The target is the sulfur carrier protein ThiS, from bacteria, and the binder is a nanobody.

Target sequence: MEGLGCRNPRECRVMRLTVNGESRETDAGTLESLFKSLQLNPSLLLVEYNGKALLRSEWGDVSLGEGDNLELMSISAGG

Starting binder sequence: QVQLQESGGGLVQAGDSLRLSCAASGRISNFLLMGWFRQAPGKEREFVAASWKSEIYADSVKGRFTISRNNAKNTVYLQMNSLKPEDTAVYYCVAVKEPLQLSSEGNGGYSYWGQGTQVTVSS

In silico complex, binder last:
């Protein structure tokens, strides 16, 4: 139970998301910061947010929250 | 096992239209996604359009390009209207059969790519 000792609000902004069917804890509030933390290349990524496939221009409109569900499709070169 | 073959590329003038086709060999009725990427010389490959849970487009092509799919023919199409010189690139067909699997340390995924078809738009 890492993080239970948080003493201020910024340190306790870890939330729990579902990403491709797996639960994850993250302090990322935006899609771009989440992708960076997962070491994913955004230019090769497609996103479904809570059942809605997003246009690239819509990524900036998303504020990630507790219990959000993401499906990510990474299209890697050559396999 | 799966092979993708693009066709329909060529040299056109700005403002013209082209239609790209990509036929898959083998059984592809269960691809989760078929789509298109492009790569201009000296640049990284960039997303253009995909038929996934819905039709998704790069911002630079939205309103000009239309993706469609014919599962009976194992074929995805890209209708490119109002072409601009900046659309010049090799266009690659892509197909994904399985969702990306993410582990706590990384991710996995597998996609099939075609060999590419050249689209050149002169001003």
């Amino acid at each position: 139970m890492e993080g239970l000792g948080c003493r201020n609000p910024r340190e306790c902004r870890v939330m729990r998301l579902t990403v491709n069917g797996e639960s994850r804890e993250t302090d990322a509030g935006t899609l771009e910061s989440l992708f960076k933390s997962l070491q994913l290349n955004p230019s090769l990524l497609l996103v479904e947010y809570n059942g809605k496939a997003l246009l690239r221009s819509e990524w900036g409109d998303v504020s990630l929250g507790e219990g959000d569900n993401l499906e990510l499709m990474s299209i890697s070169a050559g396999g | 096992q799966v092979q993708l073959q693009e066709s329909g590329g060529g040299l056109v003038q700005a403002g013209d239209s082209l239609r790209l086709s990509c036929a898959a060999s083998g059984r592809i009725s269960n691809f989760l996604l078929m789509g298109w990427f492009r790569q201009a010389p000296g640049k990284e490959r960039e997303f253009v359009a995909a038929s996934w849970k819905s039709e998704i487009y790069a911002d630079s092509v939205k309103g000009r390009f239309t993706i469609s799919r014919n599962n009976a023919k194992n074929t995805v199409y890209l209708q490119m209207n109002s072409l601009k010189p900046e659309d010049t690139a090799v266009y690659y067909c892509v197909a994904v059969k399985e969702p990306l699997q993410l582990s706590s340390e990384g991710n996995g995924g597998y996609s099939y790519w075609g060999q590419g078809t050249q689209v050149t738009v002169s001003s």

Every structure and every binding outcome described here was computed by a structure prediction model, not measured in a laboratory.

## Variant 1: L32Q/W52D/Y57M

L32, in the binder's CDR1, rested against M73 of the target. W52, in CDR2, covered the target's L46, V47, E48 and M73, while nearby Y57 made only slight contact with L55. The substitutions put a polar side chain at 32, an acid at 52 and a flexible, non-aromatic one at 57.

The L32Q/W52D/Y57M variant's predicted binding to the target underperformed the starting design, which stayed the best so far. The model could not place the variant with confidence, so no new contacts can be read. A likely reason is that W52D swapped a broad aromatic surface for a negative charge close to the target's E48, though the three changes were not separated.

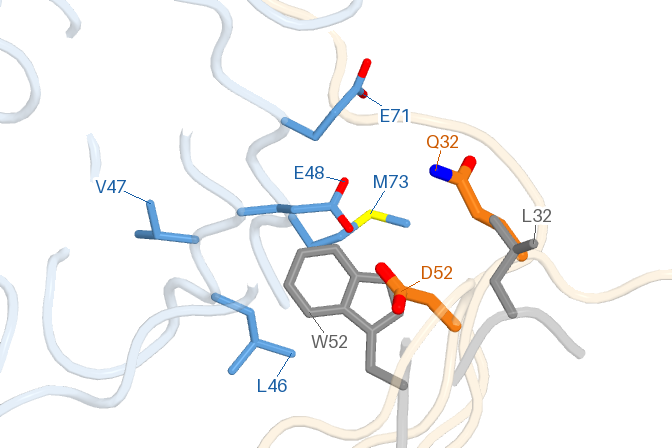
Close-up of W52D and L32Q, with the old side chains in gray, the new ones in orange and target residues including L46, E48, E71 and M73 in blue. The close-ups each come from a single predicted structure, whose polar contacts are dashed; the text follows the consensus of the predictions, so the two can differ.

## Variant 2: S54G/V94R/L100M

S54, in CDR2, lightly met the target's A53. V94, in CDR3, sat against I75 of the target. L100, further along CDR3, lay on the target's L72 and S74, and its backbone hydrogen-bonded to N20.

Should the binder carry S54G/V94R/L100M, its affinity for the target is predicted to fall. The starting design stayed in place. Again the pose was too uncertain to show what replaced the old contacts. V94R may be the costly part, since it brings a long, charged side chain to a spot where valine met a greasy isoleucine.

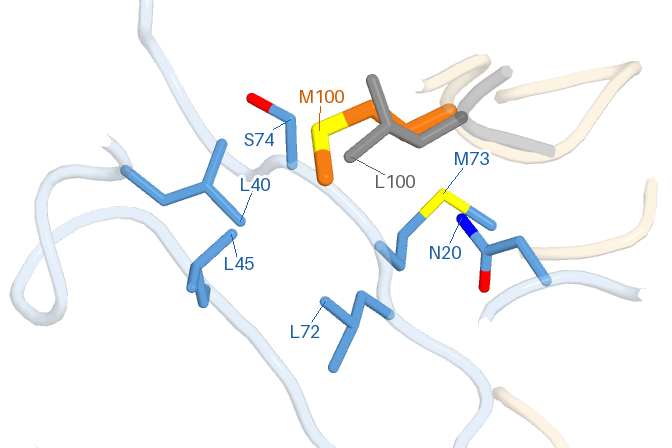
Close-up of L100M, with target residues including N20, L72, M73 and S74.

## Variant 3: L33V/G109D

L33, in CDR1, touched the target's L46 and I75. G109, in CDR3, just reached S76 of the target.

Predicted binding after L33V/G109D was about the same, so neither substitution was carried forward. V33 met the target's L46 and M73, and D109 made slight contact with S74 and S76. Elsewhere, the binder's V96 moved from M73 to I75. Valine is shorter than leucine but still hydrophobic, which probably explains why this greasy patch tolerated it.

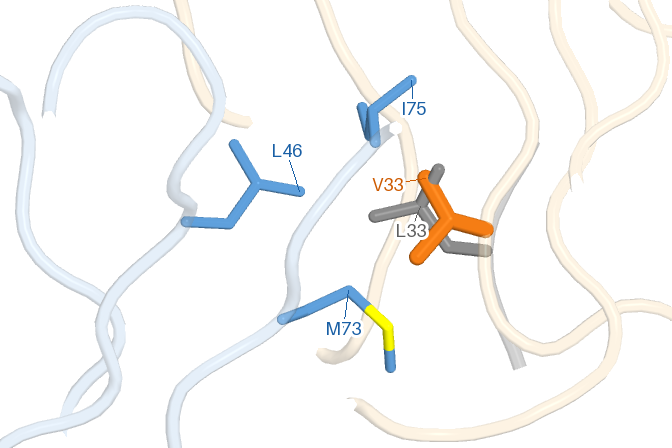
Close-up of L33V, with the target's L46, M73 and I75.

## Variant 4: Y57F/L102N/G109K

Y57 still made its slight contact with the target's L55, and G109 its slight contact with S76. L102, in CDR3, lay against V19 of the target.

In the presence of Y57F/L102N/G109K, predicted binding to the target appeared enhanced, and all three substitutions were carried forward. F57 kept the light touch on L55, while N102 and K109 settled on nothing in particular. L33 gained M73 and S111 gained contact with S76, but W52 lost V47, K53 lost its salt bridge with E48, and L100 lost its backbone hydrogen bond to N20. On balance, these contacts do not explain the gain.

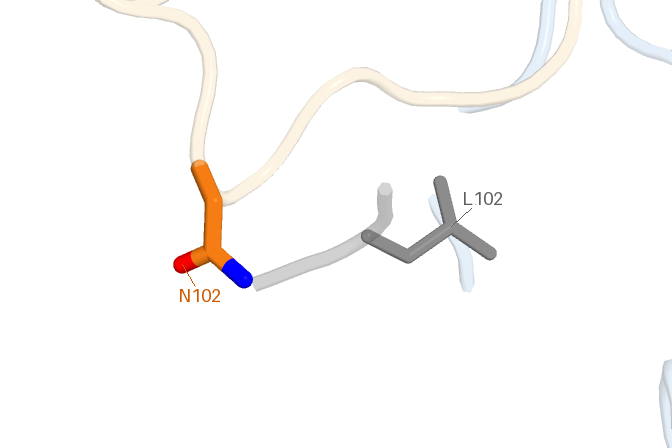
Close-up of L102N, with the old binder laid onto the new pose and no target residue close enough to be drawn.

## Variant 5: E55I/V96I/Y112L

E55, in CDR2, was only just in reach of the target's A53. V96, in CDR3, sat on M73 and I75 of the target. Y112, near the end of CDR3, had no lasting contact with the target.

Predicted binding change for E55I/V96I/Y112L: a decrease. The best design so far was kept. The new side chains reproduced the old contacts almost exactly, with I96 still on M73 and I75, so the interface does not show why the prediction worsened.

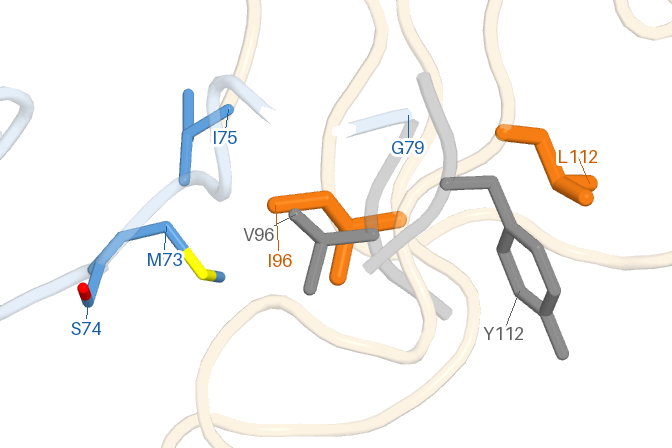
Close-up of V96I and Y112L, with the target's M73, S74, I75 and G79.

## Variant 6: E55V/F57N/S111T

E55 and F57 made their slight CDR2 contacts with the target's A53 and L55. S111, in CDR3, did more: its side chain hydrogen-bonded to both the backbone and the side chain of the target's S76.

In this binder, E55V/F57N/S111T was predicted to reduce binding, and the three were dropped. V55 and N57 kept the light contacts, but T111 lost its hold on S76 as the whole pose shifted, and W113 picked up A77. Threonine keeps serine's hydroxyl, so its extra methyl group may be what fits poorly, although the other two changes could have contributed.

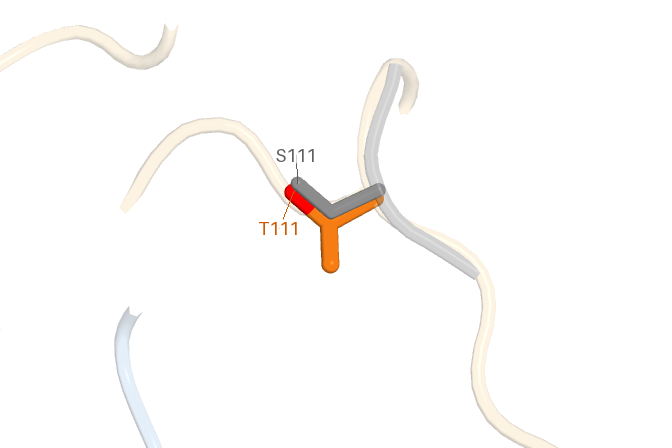
Close-up of S111T, with the old binder laid onto the new pose and no target residue close enough to be drawn.

## Variant 7: S54Q/Y112F

S54, in CDR2, lightly met the target's E48 and A53. Y112, in CDR3, had no steady partner on the target.

The S54Q/Y112F variant's predicted binding to the target outperformed the best design so far, and both substitutions were carried forward. Q54 now hydrogen-bonded to E48 and to the backbone of G51, and lay on A53. F112 still had no steady contact, while the backbone of G108 gained a hydrogen bond to S76. Glutamine's longer, polar side chain probably helped by reaching partners that serine could not.

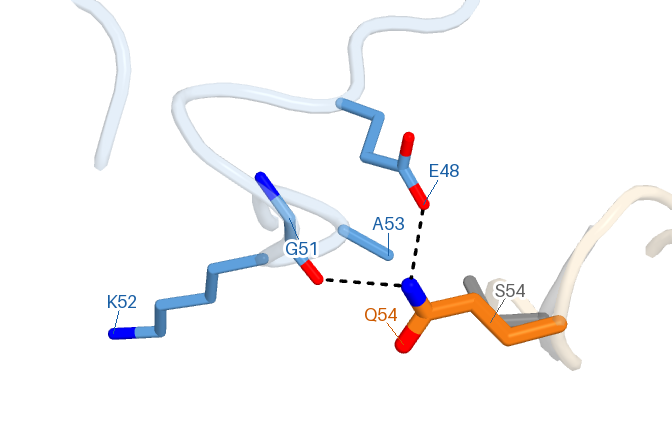
Close-up of S54Q, with the target's E48, G51, K52 and A53.

## Variant 8: Q54S/E98S/S111A

Q54 held the target's E48, G51 and A53, as just described. E98, in CDR3, grazed M73 of the target. S111 touched S76 and hydrogen-bonded to its backbone.

Should the binder carry Q54S/E98S/S111A, its affinity for the target is predicted to fall sharply. None of the three was kept. No trustworthy pose emerged, so the new contacts are unknown. The variant shortened one hydrogen-bonding side chain, Q54, and removed the hydroxyl of another, S111, and losing those polar links is a reasonable suspect.

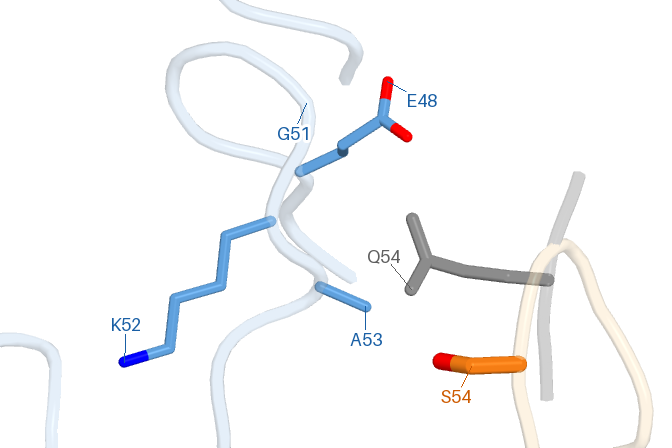
Close-up of Q54S, with the target's E48, G51, K52 and A53.

## Variant 9: L33I/L100I/S103K

L33 sat on the target's M73. L100 touched N20 and S74 of the target, and S103, also in CDR3, brushed L38.

Binding after L33I/L100I/S103K was predicted to be far weaker, and the best design so far was unchanged. The model did not settle on a reliable pose. Both isoleucines stay hydrophobic, so the new lysine beside the target's greasy L38 may be the larger problem, but nothing here isolates it.

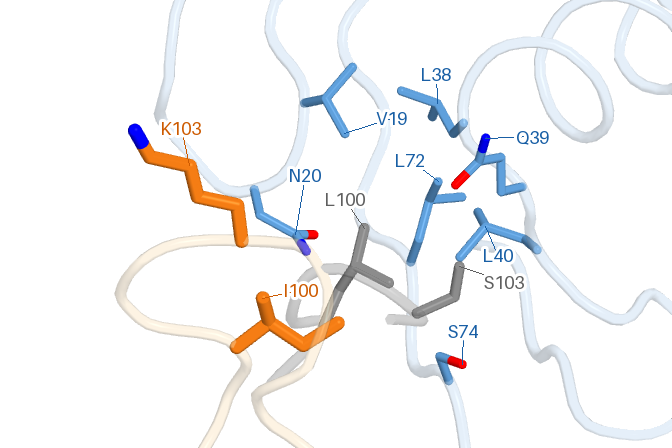
Close-up of L100I and S103K, with the variant laid onto the earlier design's pose and target residues including N20, L38 and S74.

## Variant 10: F57L/L100N

F57 lightly touched the target's L55, and L100 lay against N20 and S74.

In the presence of F57L/L100N, predicted binding to the target appeared diminished, so both were left behind. L57 kept the touch on L55, but N100 held nothing steadily. W52 regained V47, K53 regained a salt bridge with E48, and W113 reached L44. Against that, W52 lost L72, Q54 lost its hydrogen bond to E48, and I56 lost L46. With contacts both won and lost, the cause remains unclear.

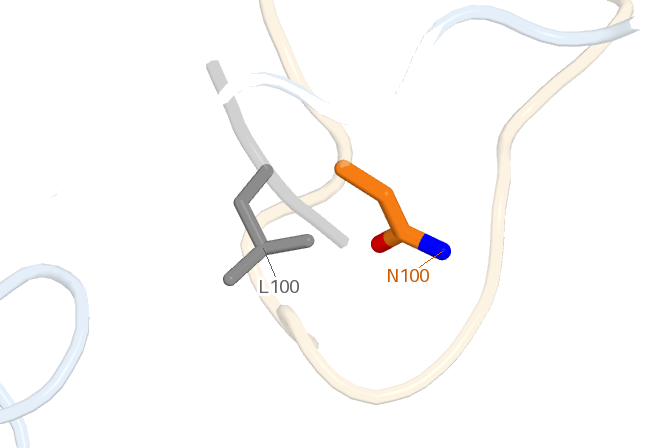
Close-up of L100N, with the old binder laid onto the new pose and no target residue close enough to be drawn.

## Variant 11: K53R/L100R/S103T

K53, in CDR2, lay along the target's E48 and E71 and formed a salt bridge with E71. L100 touched N20 and S74, and S103 brushed L38.

Predicted binding change for K53R/L100R/S103T: an increase. All three substitutions were carried forward. R53 formed salt bridges with both E48 and E71, while R100 and T103 had no steady contact and the backbone of G108 lost its hydrogen bond to S76. Arginine's broad, positively charged end group suits a pair of acids, which makes K53R the likeliest contributor.

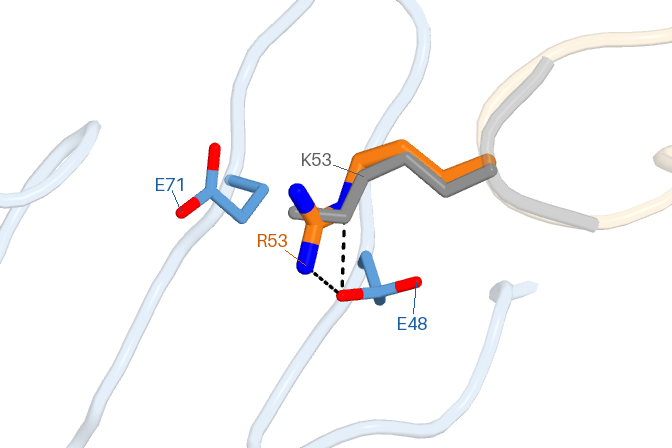
Close-up of K53R, with the target's E48 and E71.

## Variant 12: L33N/D59P/V94S

L33 sat on the target's M73 and I75, and V94 lightly met I75. D59, at the end of CDR2, hydrogen-bonded through its side chain to S57 and to the backbone of R56 and S57.

In this binder, L33N/D59P/V94S was predicted to reduce binding severely, and the best design so far stood. The pose was too uncertain to read. Proline cannot replace the hydrogen bonds that aspartate's side chain made, which may account for much of the loss, though two hydrophobic residues had also turned polar.

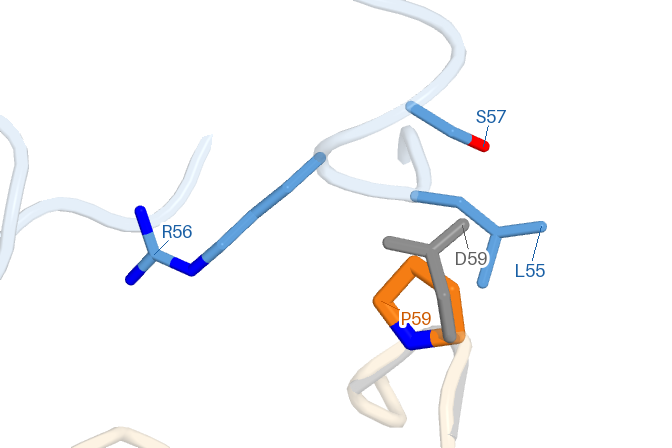
Close-up of D59P, with the variant laid onto the earlier design's pose and the target's L55, R56 and S57.

## Variant 13: L33T/I56V/D59N

L33 and D59 held the same partners as before. I56, in CDR2, rested on the target's L46 and A53.

The L33T/I56V/D59N variant's predicted binding to the target fell far below that of the best design so far, which was retained. T33 only grazed L46 and M73, V56 only grazed A53 and L54, and N59 kept its bond to the S57 side chain but lost those to the backbone. All three positions loosened together, so the blame cannot be divided.

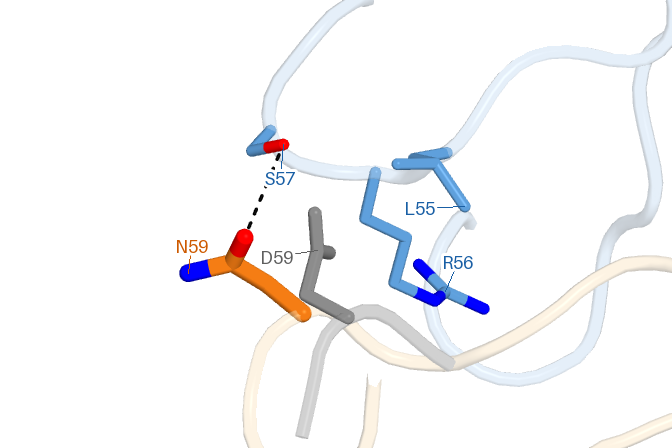
Close-up of D59N, with the target's L55, R56 and S57.

## Variant 14: R53K/S111A

R53 bridged the target's E48 and E71. S111 hydrogen-bonded to the side chain and backbone of S76.

Should the binder carry R53K/S111A, its affinity for the target is predicted to fall steeply, so neither was adopted. The pose shifted: K53 lost both acids, A111 only grazed I75 and S76, Q54 lost its hydrogen bonds to E48 and G51, and D59 lost one to the backbone of S57. Alanine has no hydroxyl to bond with S76, which probably contributed.

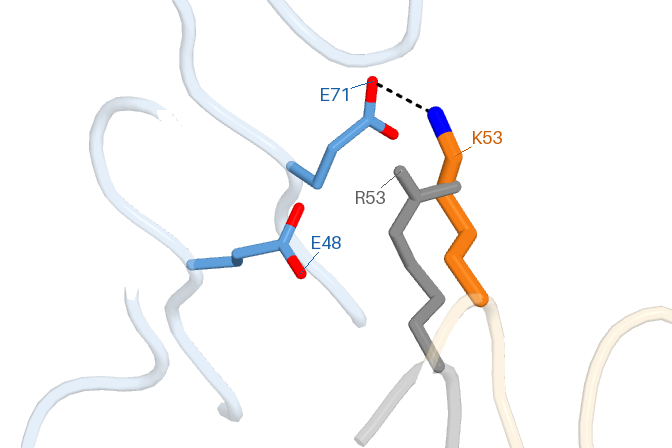
Close-up of R53K, with the target's E48 and E71.

## Variant 15: R53L/E55I/D59L

R53 bridged the target's E48 and E71, E55 grazed A53, and D59 hydrogen-bonded to R56 and S57.

Binding after R53L/E55I/D59L was predicted to be much weaker, and the best design so far was kept. L53 still lay against both acids but could form no salt bridge. I55 lost its touch on A53, L59 only grazed S57, and I56 let go of L46. Replacing charged side chains with greasy ones beside charged and polar partners is the likely fault.

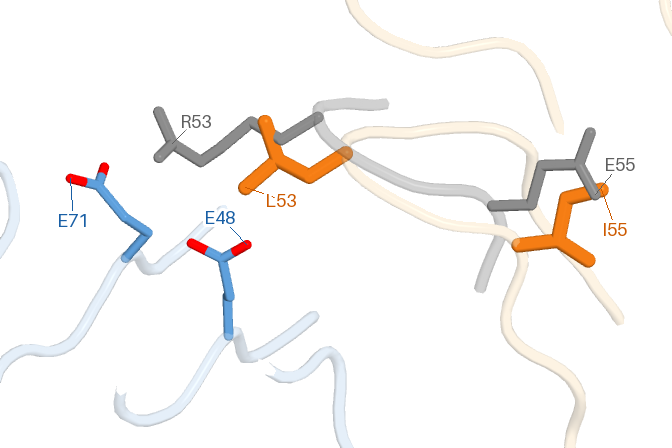
Close-up of R53L and E55I, with the target's E48 and E71.

## Variant 16: W52L/V96Y

W52 spanned the target's L46, E48, E71, L72 and M73. V96 sat on M73.

In the presence of W52L/V96Y, predicted binding to the target appeared greatly diminished, and neither substitution was kept. No dependable pose was found. Leucine is hydrophobic but much smaller than tryptophan, so it probably could not cover the same surface, though V96Y may have added its own trouble.

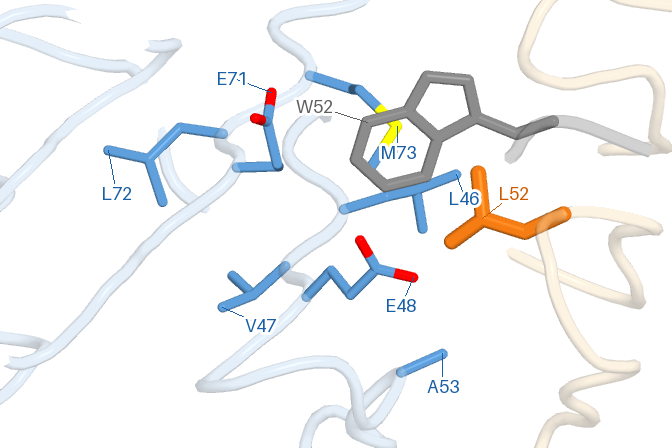
Close-up of W52L, with target residues including L46, E48, E71, L72 and M73.

## The best design overall

The best design was the one reached with K53R/L100R/S103T, which also carries Y57F, L102N, G109K, S54Q and Y112F. It is predicted to bind far better than the starting design.

Final binder sequence: QVQLQESGGGLVQAGDSLRLSCAASGRISNFLLMGWFRQAPGKEREFVAASWRQEIFADSVKGRFTISRNNAKNTVYLQMNSLKPEDTAVYYCVAVKEPRQNTSEGNGKYSFWGQGTQVTVSS

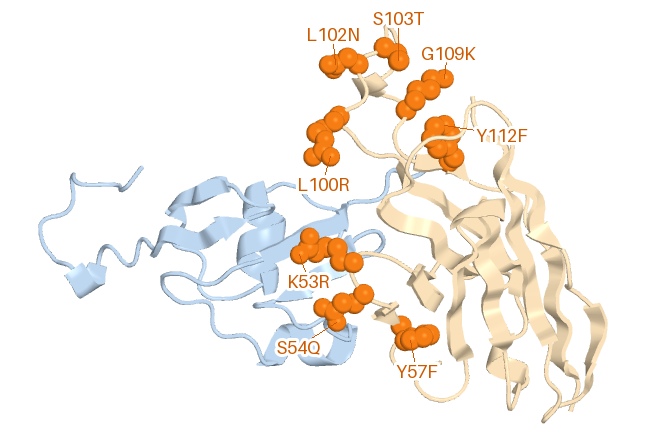
The whole final complex, with the target in pale blue, the binder in pale orange and the side chains that differ from the start as orange spheres.

## What this target wants from a binder

The predictions favor a binder that matches three kinds of surface. Most substitutions were tested in groups, so these lessons are leanings, not proofs.

The first surface is greasy, built around the target's L46, M73 and I75. It favors a large aromatic at 52, where both aspartate and leucine appeared in weaker variants, and a hydrophobic residue at 33. There, valine came through level, while polar N33 and T33 appeared only in much weaker variants. L33I did too, so being hydrophobic may not be enough. V94 and V96 are also best left alone on this evidence.

The second is acidic: the target's E48 and E71. Arginine at 53 looks best suited, with Q54 beside it reaching E48 and G51. Avoid an acid at 52 or an uncharged residue at 53.

The third is polar. D59 serves R56 and S57, and its proline, asparagine and leucine replacements all came with large predicted losses. S111 serves S76, and neither threonine nor alanine stood in for it successfully.

Some positions matter in ways the contacts do not show. Replacing E55 with a hydrophobic residue always accompanied a loss, and an aromatic at 57 was present in every improved design. At 100, arginine and asparagine both gave up steady contact yet landed on opposite sides, so contact there is a poor guide.